# Nanobody design against a Flavobacteriaceae DUF922 domain-containing protein

Target sequence: MQKWSIILVFLLLLGSKEEEFIEWSEDRKLTWADFKGDPDYDTDAAATTASGISYKLSAGITGDKVNLKCEVKTYFYPQSSWYKKELSDSIVLSHEQLHFDITELHARKLRKRIEEGSFTADVKAEVRAIYAEVNDALRLKQRAYDNATDFSRDHPKQREWGILIKKELSEFENYQ

Starting nanobody, numbered sequentially along the chain: EVQLVESGGGLVQAGGSLRLSCVASGITSNLYGMAWYRQPPGNERDWVATILESLGVHADSVKGRFTVSRDNAKNTLYLQMNSLEPEDTATYYCWDDRNMIWGQGTLVTVSS

The two are predicted to dock like this:
């Protein structure tokens, strides 16, 4: 007995999956127009920044040497990022921008680890392990930021974290 | 390689004080971008404090009770913990943010 009609219904539910992204840059700050997702009213959060680190890896082996090229990008995802208009102002926007900046900071840490690392023929797995470590560090830092600032509501802490992240980015300016 | 060794944990009565130390060794002696995290039993690691150059930033839960500091001559990061509460019970980790390196942790137990 064939389950033919279920397969067709499943394909229709998948829809289009192409996702827009904005690459991080010093000169391109987020605006509320970039936050295109549907707000999640099951949470008290005023806004959410969806961002992540992506990499492309190519490697060649010449004798004993691994020739590695790794491009690391920091992306903001408009369709997965949202805000509640009634709860969001310029302070909340700067809070969301700093979330994106923290993701760039960790992309710079990844670039540093890859540039300074020594790799074997198992380079794909070795880079994947570093990427996992960087994402773990990123998650912890993002949570520390929200807890410290009470999700932007603690204005002195918001300013302190802004200064901290700016200095940390400057520390990694060579890995931009 | 940078290596981090924490010390100074132990059992202390509520209201007491401890000073944690984190000695850094390796190819650099720069304590730039260092932090303390703690992991309460059965929970995830939580941020406690960060120091970058002379700028110290502390979590609200420890503000006014804990102070992060450093001694560059000794390559040592400190966490002075005063007015300890049972909720401060955790394994405390030194974190080198620049190199993304954890110490092994030191256990602090605060009895009521």
């Amino acid at each position: 007995m064939q389950k033919w009609s279920i397969i067709l219904v499943f394909l229709l539910l998948l829809g289009s999956k192409e996702e827009e992204f904005i690459e991080w840059s010093e000169d391109r700050k987020l605006t509320w127009a970039d936050f295109k997702g549907d707000p999640d009213y099951d949470t008290d959060a005023a806004a959410t920044t969806a961002s992540g680190i992506s990499y492309k890896l190519s490697a060649g082996i010449t004798g004993d040497k691994v020739n590695l090229k790794c491009e690391v990008k920091t992306y903001f995802y408009p369709q997965s990022s949202w805000y509640k208009k009634e709860l969001s102002d310029s302070i909340v926007l700067s809070h969301e921008q700093l979330h994106f900046d923290i993701t760039e900071l960790h992309a710079r840490k990844l670039r540093k680890r890859i540039e300074e690392g020594s790799f074997t023929a198992d380079v794909k797995a070795e880079v994947r392990a570093i990427y996992a470590e960087v994402n773990d560090a990123l998650r912890l830092k993002q949570r520390a930021y929200d807890n410290a600032t009470d999700f932007s509501r603690d204005h002195p802490k918001q300013r302190e974290w802004g200064i901290l992240i700016k200095k940390e980015l400057s520390e990694f300016e060579n890995y931009q | 390689e940078v290596q981090l060794v924490e010390s100074g944990g132990g059992l202390v009565q509520a209201g007491g004080s401890l000073r944690l130390s984190c000695v850094a060794s390796g190819i650099t002696s720069n304590l730039y971008g260092m932090a303390w995290y703690r992991q309460p039993p059965g929970n995830e690691r939580d941020w406690v404090a960060t120091i970058l150059e002379s700028l110290g930033v502390h979590a609200d839960s420890v503000k006014g009770r804990f102070t992060v500091s450093r001694d560059n001559a000794k390559n040592t990061l400190y966490l002075q913990m005063n007015s300890l509460e049972p909720e401060d019970t955790a394994t405390y980790y030194c974190w080198d943010d620049r190199n993304m390196i954890w110490g092994q942790g030191t256990l602090v137990t605060v009895s009521s």

All structures and binding effects here are predictions from computer-modelled interfaces, not measurements.

## 1. G to T at position 33

The binder's G33, in CDR1, has no side chain and no lasting contact with the target. With threonine here, affinity will probably increase.

T33 hydrogen-bonds to the target's E168, and the binder's E53 gains a salt bridge to the target's K167. A short hydroxyl side chain plausibly reaches the acid while steadying the loop. This variant becomes the parent.

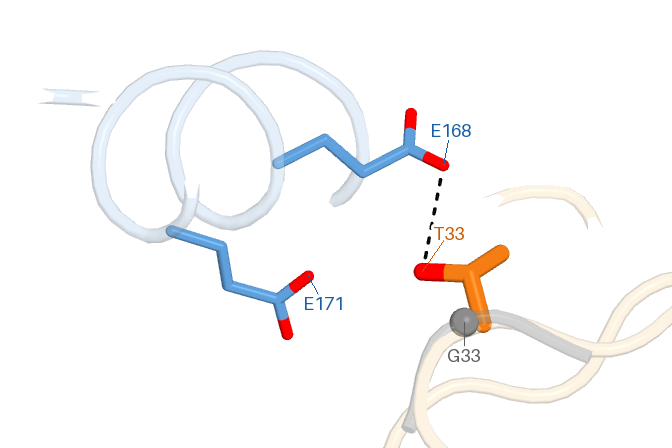
G to T at position 33 near the target's E168 and E171, with the old residue gray, the new side chain orange and target residues blue. Only one of the repeated predictions is pictured each time, with dashes for its possible hydrogen bonds; the discussion ignores those that don't recur across predictions.

## 2. E to D at position 53

E53, in the binder's CDR2, makes that salt bridge with K167. For aspartate, the model expects binding to hold about level.

D53 keeps the bridge, so the flexible lysine apparently accommodates either length of acid. The parent retains E53.

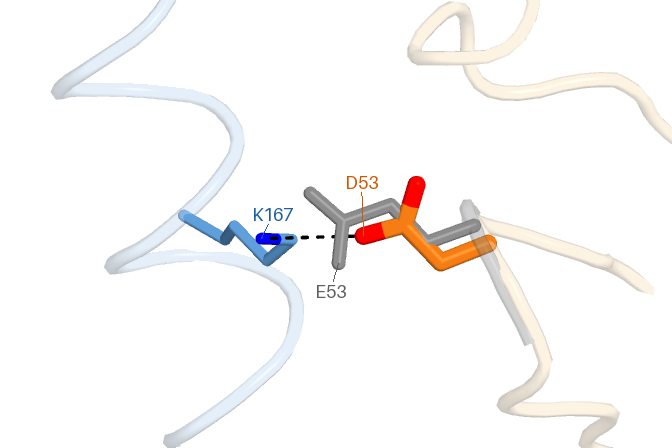
E to D at position 53, with the target's K167.

## 3. T to N at position 33

The parent's T33 hydrogen-bonds to the target's E168. Asparagine is likely, relative to the parent, to be detrimental to binding.

N33 also bonds to E168, and the binder's Y32 settles against the target's E171, so the contacts do not explain the decline. Threonine's compact, branched shape may matter more than the bond. T33 stays.

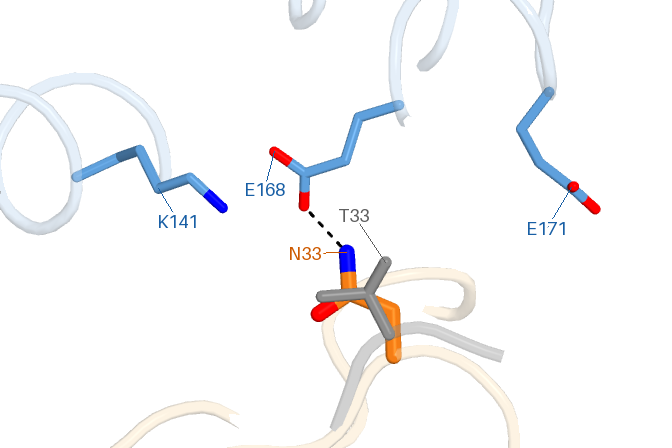
T to N at position 33, with the target's K141, E168 and E171.

## 4. T to F at position 33

This edit replaces the same hydroxyl partner of E168 with an aromatic ring. The variant should bind the target less tightly than the parent.

F33 lies against the target's K141, W161 and L164, and the pose shifts. The binder's Y32 picks up L164, K167 and E171, but its framework loses the E44 salt bridge to R143 and the W47 packing against A144 and A148. The ring seems to find room at the framework's expense. The edit is dropped.

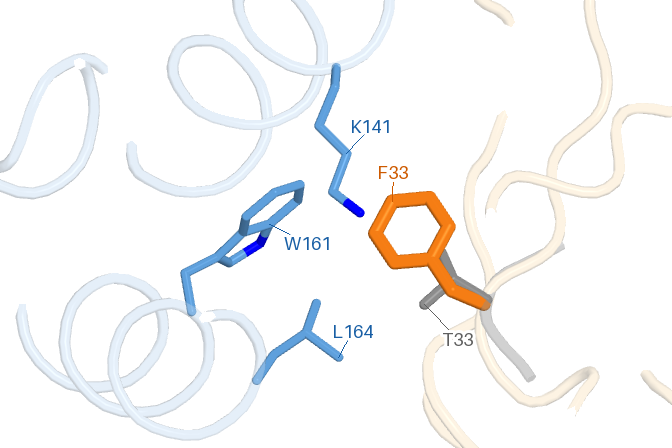
T to F at position 33, with the old binder laid onto the new pose beside the target's K141, W161 and L164.

## 5. V to L at position 57 and D to T at position 97

The binder's V57, in CDR2, only grazes the target's E160 and W161. Its D97, in CDR3, forms salt bridges with the target's K109 and K141, makes a backbone hydrogen bond to K109, and sits near the like-charged E168. Under these edits, predicted affinity goes down sharply.

The model cannot place the variant reliably. Removing an acid from between lysines is a plausible cause, though L57 may contribute. Neither edit is kept.

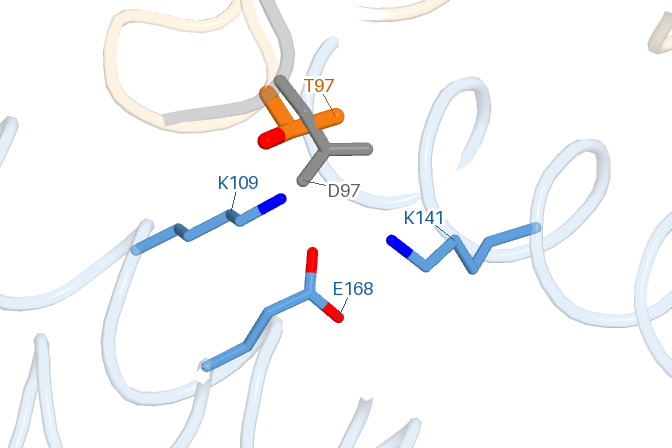
D to T at position 97, with the variant laid onto the earlier pose beside the target's K109, K141 and E168.

## 6. E to Y at position 53 and D to Q at position 97

Both binder acids pair with target lysines, E53 with K167 and D97 with K109 and K141. The prediction classes this mutant as strongly affinity-reducing.

No dependable pose emerges. Tyrosine and glutamine can hydrogen-bond but cannot form salt bridges, which may explain the loss, although their effects cannot be separated. The parent stands.

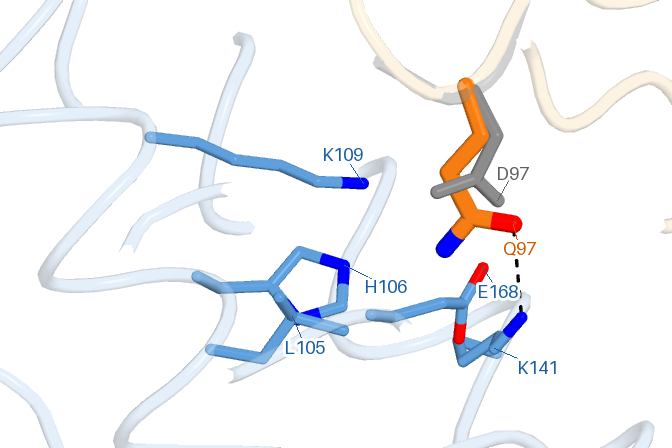
D to Q at position 97, with the target's L105, H106, K109, K141 and E168.

## 7. L to S at position 55 and H to M at position 58

In the binder's CDR2, L55 rests against the target's L164, and the H58 backbone hydrogen-bonds to the target's K157. With both edits, affinity will probably decrease.

M58 preserves the backbone bond, while S55 makes no persistent contact. Lost hydrophobic packing is the more visible explanation, but neither edit is tested alone. Both are discarded.

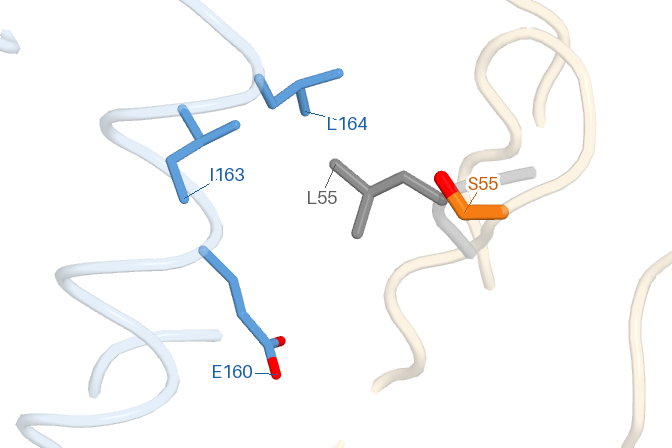
L to S at position 55, with the target's E160, I163 and L164.

## 8. R to T at position 98

The binder's R98, in CDR3, forms a salt bridge with the target's E171 and leans on F172. For threonine, the model expects binding to rise.

T98 keeps the F172 contact and gives up the bridge. The binder's Y32 now meets E171 and its L55 meets I163, though its E53 also approaches the like-charged E171. Perhaps a small neutral residue suits a spot near the target's K109 and K112 better than a long positive one. This is the new parent.

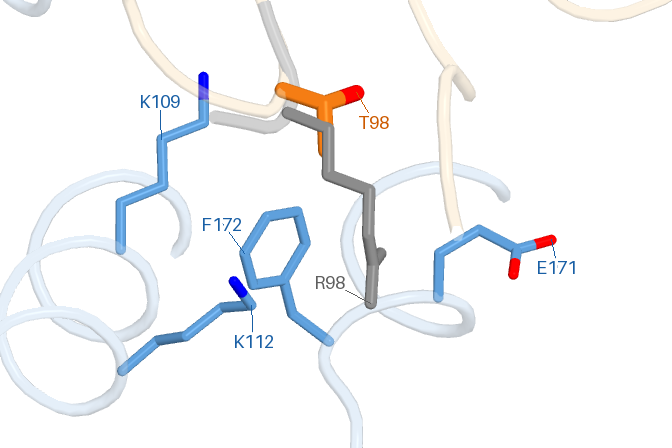
R to T at position 98, with the target's K109, K112, E171 and F172.

## 9. N to Y at position 99

The binder's N99, in CDR3, just brushes the target's K112 and R113. Tyrosine is likely to be highly detrimental to binding relative to the parent.

Y99 finds no stable partner. The binder's D46 gains a salt bridge to R143 and its E53 moves away from E171, but CDR2 loses the packing of T50 against L164 and L55 against I163. These distant changes suggest an indirect effect on how the binder sits. N99 stays.

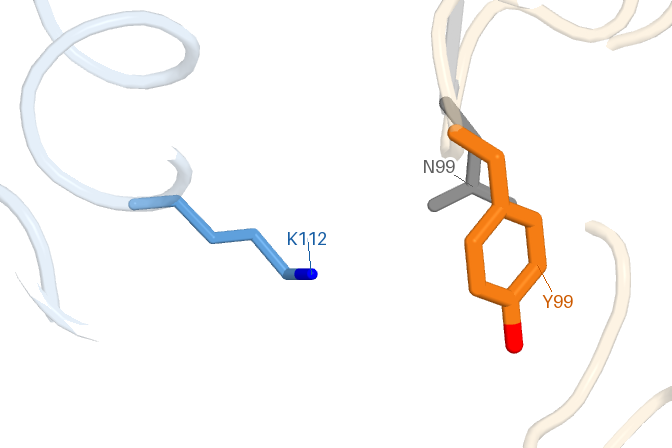
N to Y at position 99, with the target's K112.

## 10. Y to S at position 32 and L to I at position 52

The binder's Y32, in CDR1, touches the target's E171, while its L52, in CDR2, covers L164, K167 and E168. This variant should bind more tightly than the parent.

S32 makes no regular contact, and I52 lies along K167, E168 and E171. The binder's L55 moves from I163 and L164 to K167, and its T33 loses the hydrogen bond to E168, so that bond appears dispensable. Removing the ring may let isoleucine settle farther along the helix, but neither edit can be credited alone. Both are carried forward.

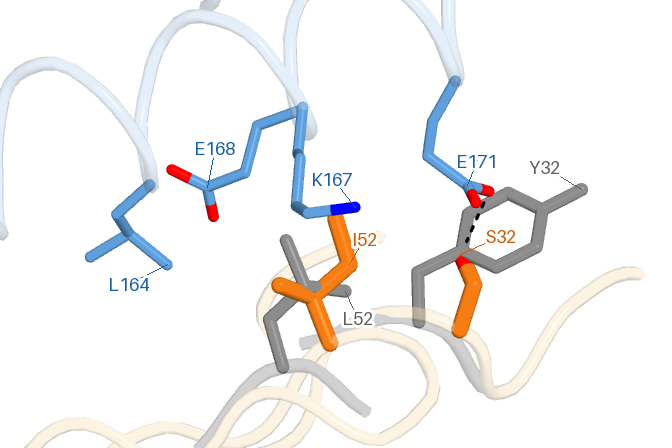
L to I at position 52 and Y to S at position 32, with the target's L164, K167, E168 and E171.

## 11. L to E at position 55 and D to R at position 97

The parent's L55 now rests on the target's K167, and its D97 still bridges K109 and K141. Under these edits, computed affinity falls steeply.

The model settles on no trustworthy pose. Arginine would put positive charge between the lysines, a likely source of repulsion, and E55 sacrifices a hydrophobic side chain. Either could contribute, and neither is kept.

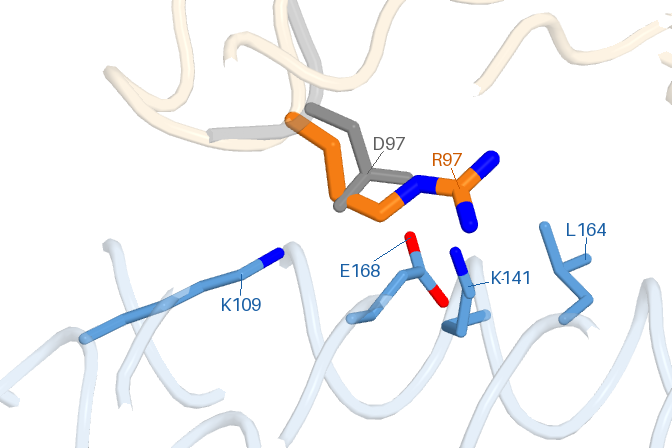
D to R at position 97, with the variant laid onto the earlier pose beside the target's K109, K141, L164 and E168.

## 12. T to W at position 50

The binder's T50, in CDR2, sits against the target's L164. The tryptophan mutant is predicted to be strongly affinity-reducing.

W50 reaches the target's K141 and A144 instead. The binder's I52 gains packing with L164 and its D97 with K141, but its L55 leaves K167 and its D60 loses a salt bridge to K157. The indole is probably too bulky to leave the surrounding contacts intact. T50 is retained.

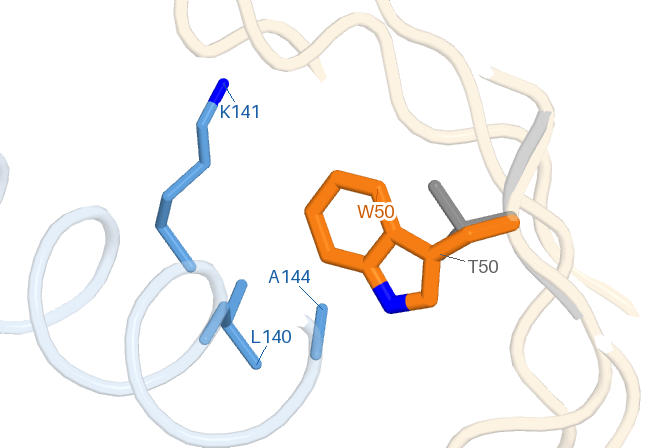
T to W at position 50, with the old binder laid onto the new pose beside the target's L140, K141 and A144.

## 13. N to L at position 99

The parent's N99 still has only glancing contact with the target's K112 and R113. With leucine, affinity will probably decrease substantially.

L99 skims R113. The binder's T98 gains a hydrogen bond to E171, while its D60 loses the bridge to K157. These changes hardly account for so large a drop. Since tyrosine also fares badly, asparagine may help shape CDR3. The parent is unchanged.

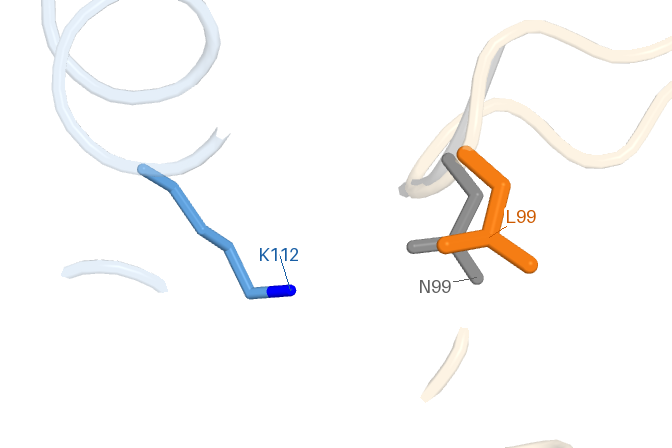
N to L at position 99, with the target's K112.

## 14. S to Y at position 29

The binder's S29, in CDR1, has no sustained contact with the target. For tyrosine, the model expects binding to stay about the same.

Y29 makes none either, so the position probably lies outside the interface. The parent keeps S29.

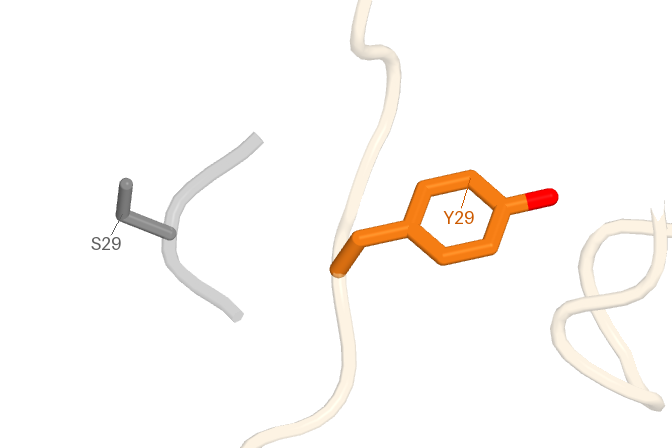
S to Y at position 29, with the old binder laid onto the new pose and no target residue near enough to draw.

## 15. L to V at position 55 and D to W at position 97

The binder's L55 contacts the target's K167, and its D97 pairs with K109 and K141. Relative to the parent, these edits are likely to be very damaging to binding.

No reliable placement is found. Tryptophan removes the charge and adds bulk, while valine shortens the reach toward K167, so the cause remains unresolved. Both edits are dropped.

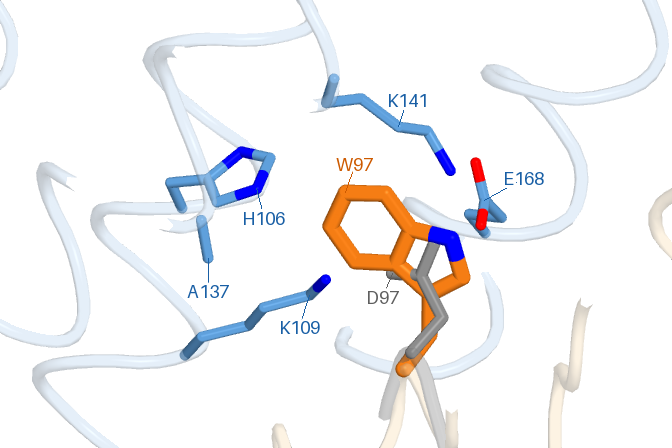
D to W at position 97, with the variant laid onto the earlier pose beside the target's H106, K109, A137, K141 and E168.

## The best design and what the target favors

The best design comes from step 10 and carries Y to S at position 32, G to T at 33, L to I at 52 and R to T at 98. Its interface is modelled with confidence, and it is predicted to bind far better than the start.

Final sequence: EVQLVESGGGLVQAGGSLRLSCVASGITSNLSTMAWYRQPPGNERDWVATIIESLGVHADSVKGRFTVSRDNAKNTLYLQMNSLEPEDTATYYCWDDTNMIWGQGTLVTVSS

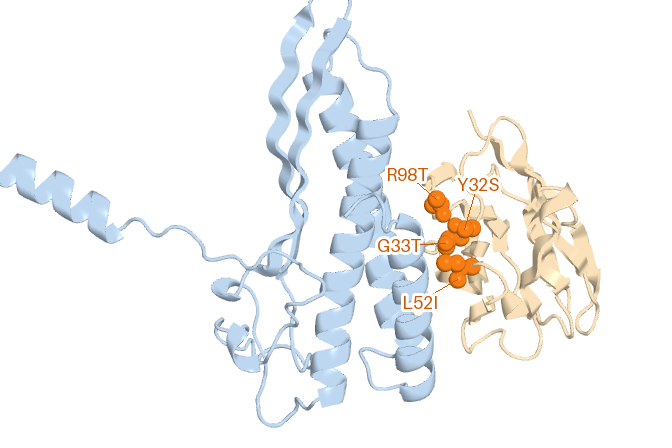
The final complex, with the target pale blue, the binder pale orange and the side chains that differ from the start as orange spheres.

The predictions favor compact binder side chains along the target helix running from L164 to F172: T33 against E168, T50 against L164 and T98 against F172. They also favor aliphatic I52 and L55 beside K167, with I52 supported only together with S32. Either acid at position 53 pairs with K167.

The binder's D97 is best preserved between the target's K109 and K141. Every replacement tried loses a reliable pose, although each comes with a second edit. N99 is also favored despite its minimal contact.

The rest of the modelled interface is untested by edits. The binder's Y37 and W102 cover L140, its W47 covers A144, A148 and W161, its W95 meets A137, and its M100 spans K109, R113, V134 and A137. Its acidic E44 and D60 pair with R143 and K157.

The predictions argue against large rings at binder positions 33 and 50, asparagine at 33, and tyrosine or leucine at 99. In these models, a new contact is worth little when it unseats the surrounding ones.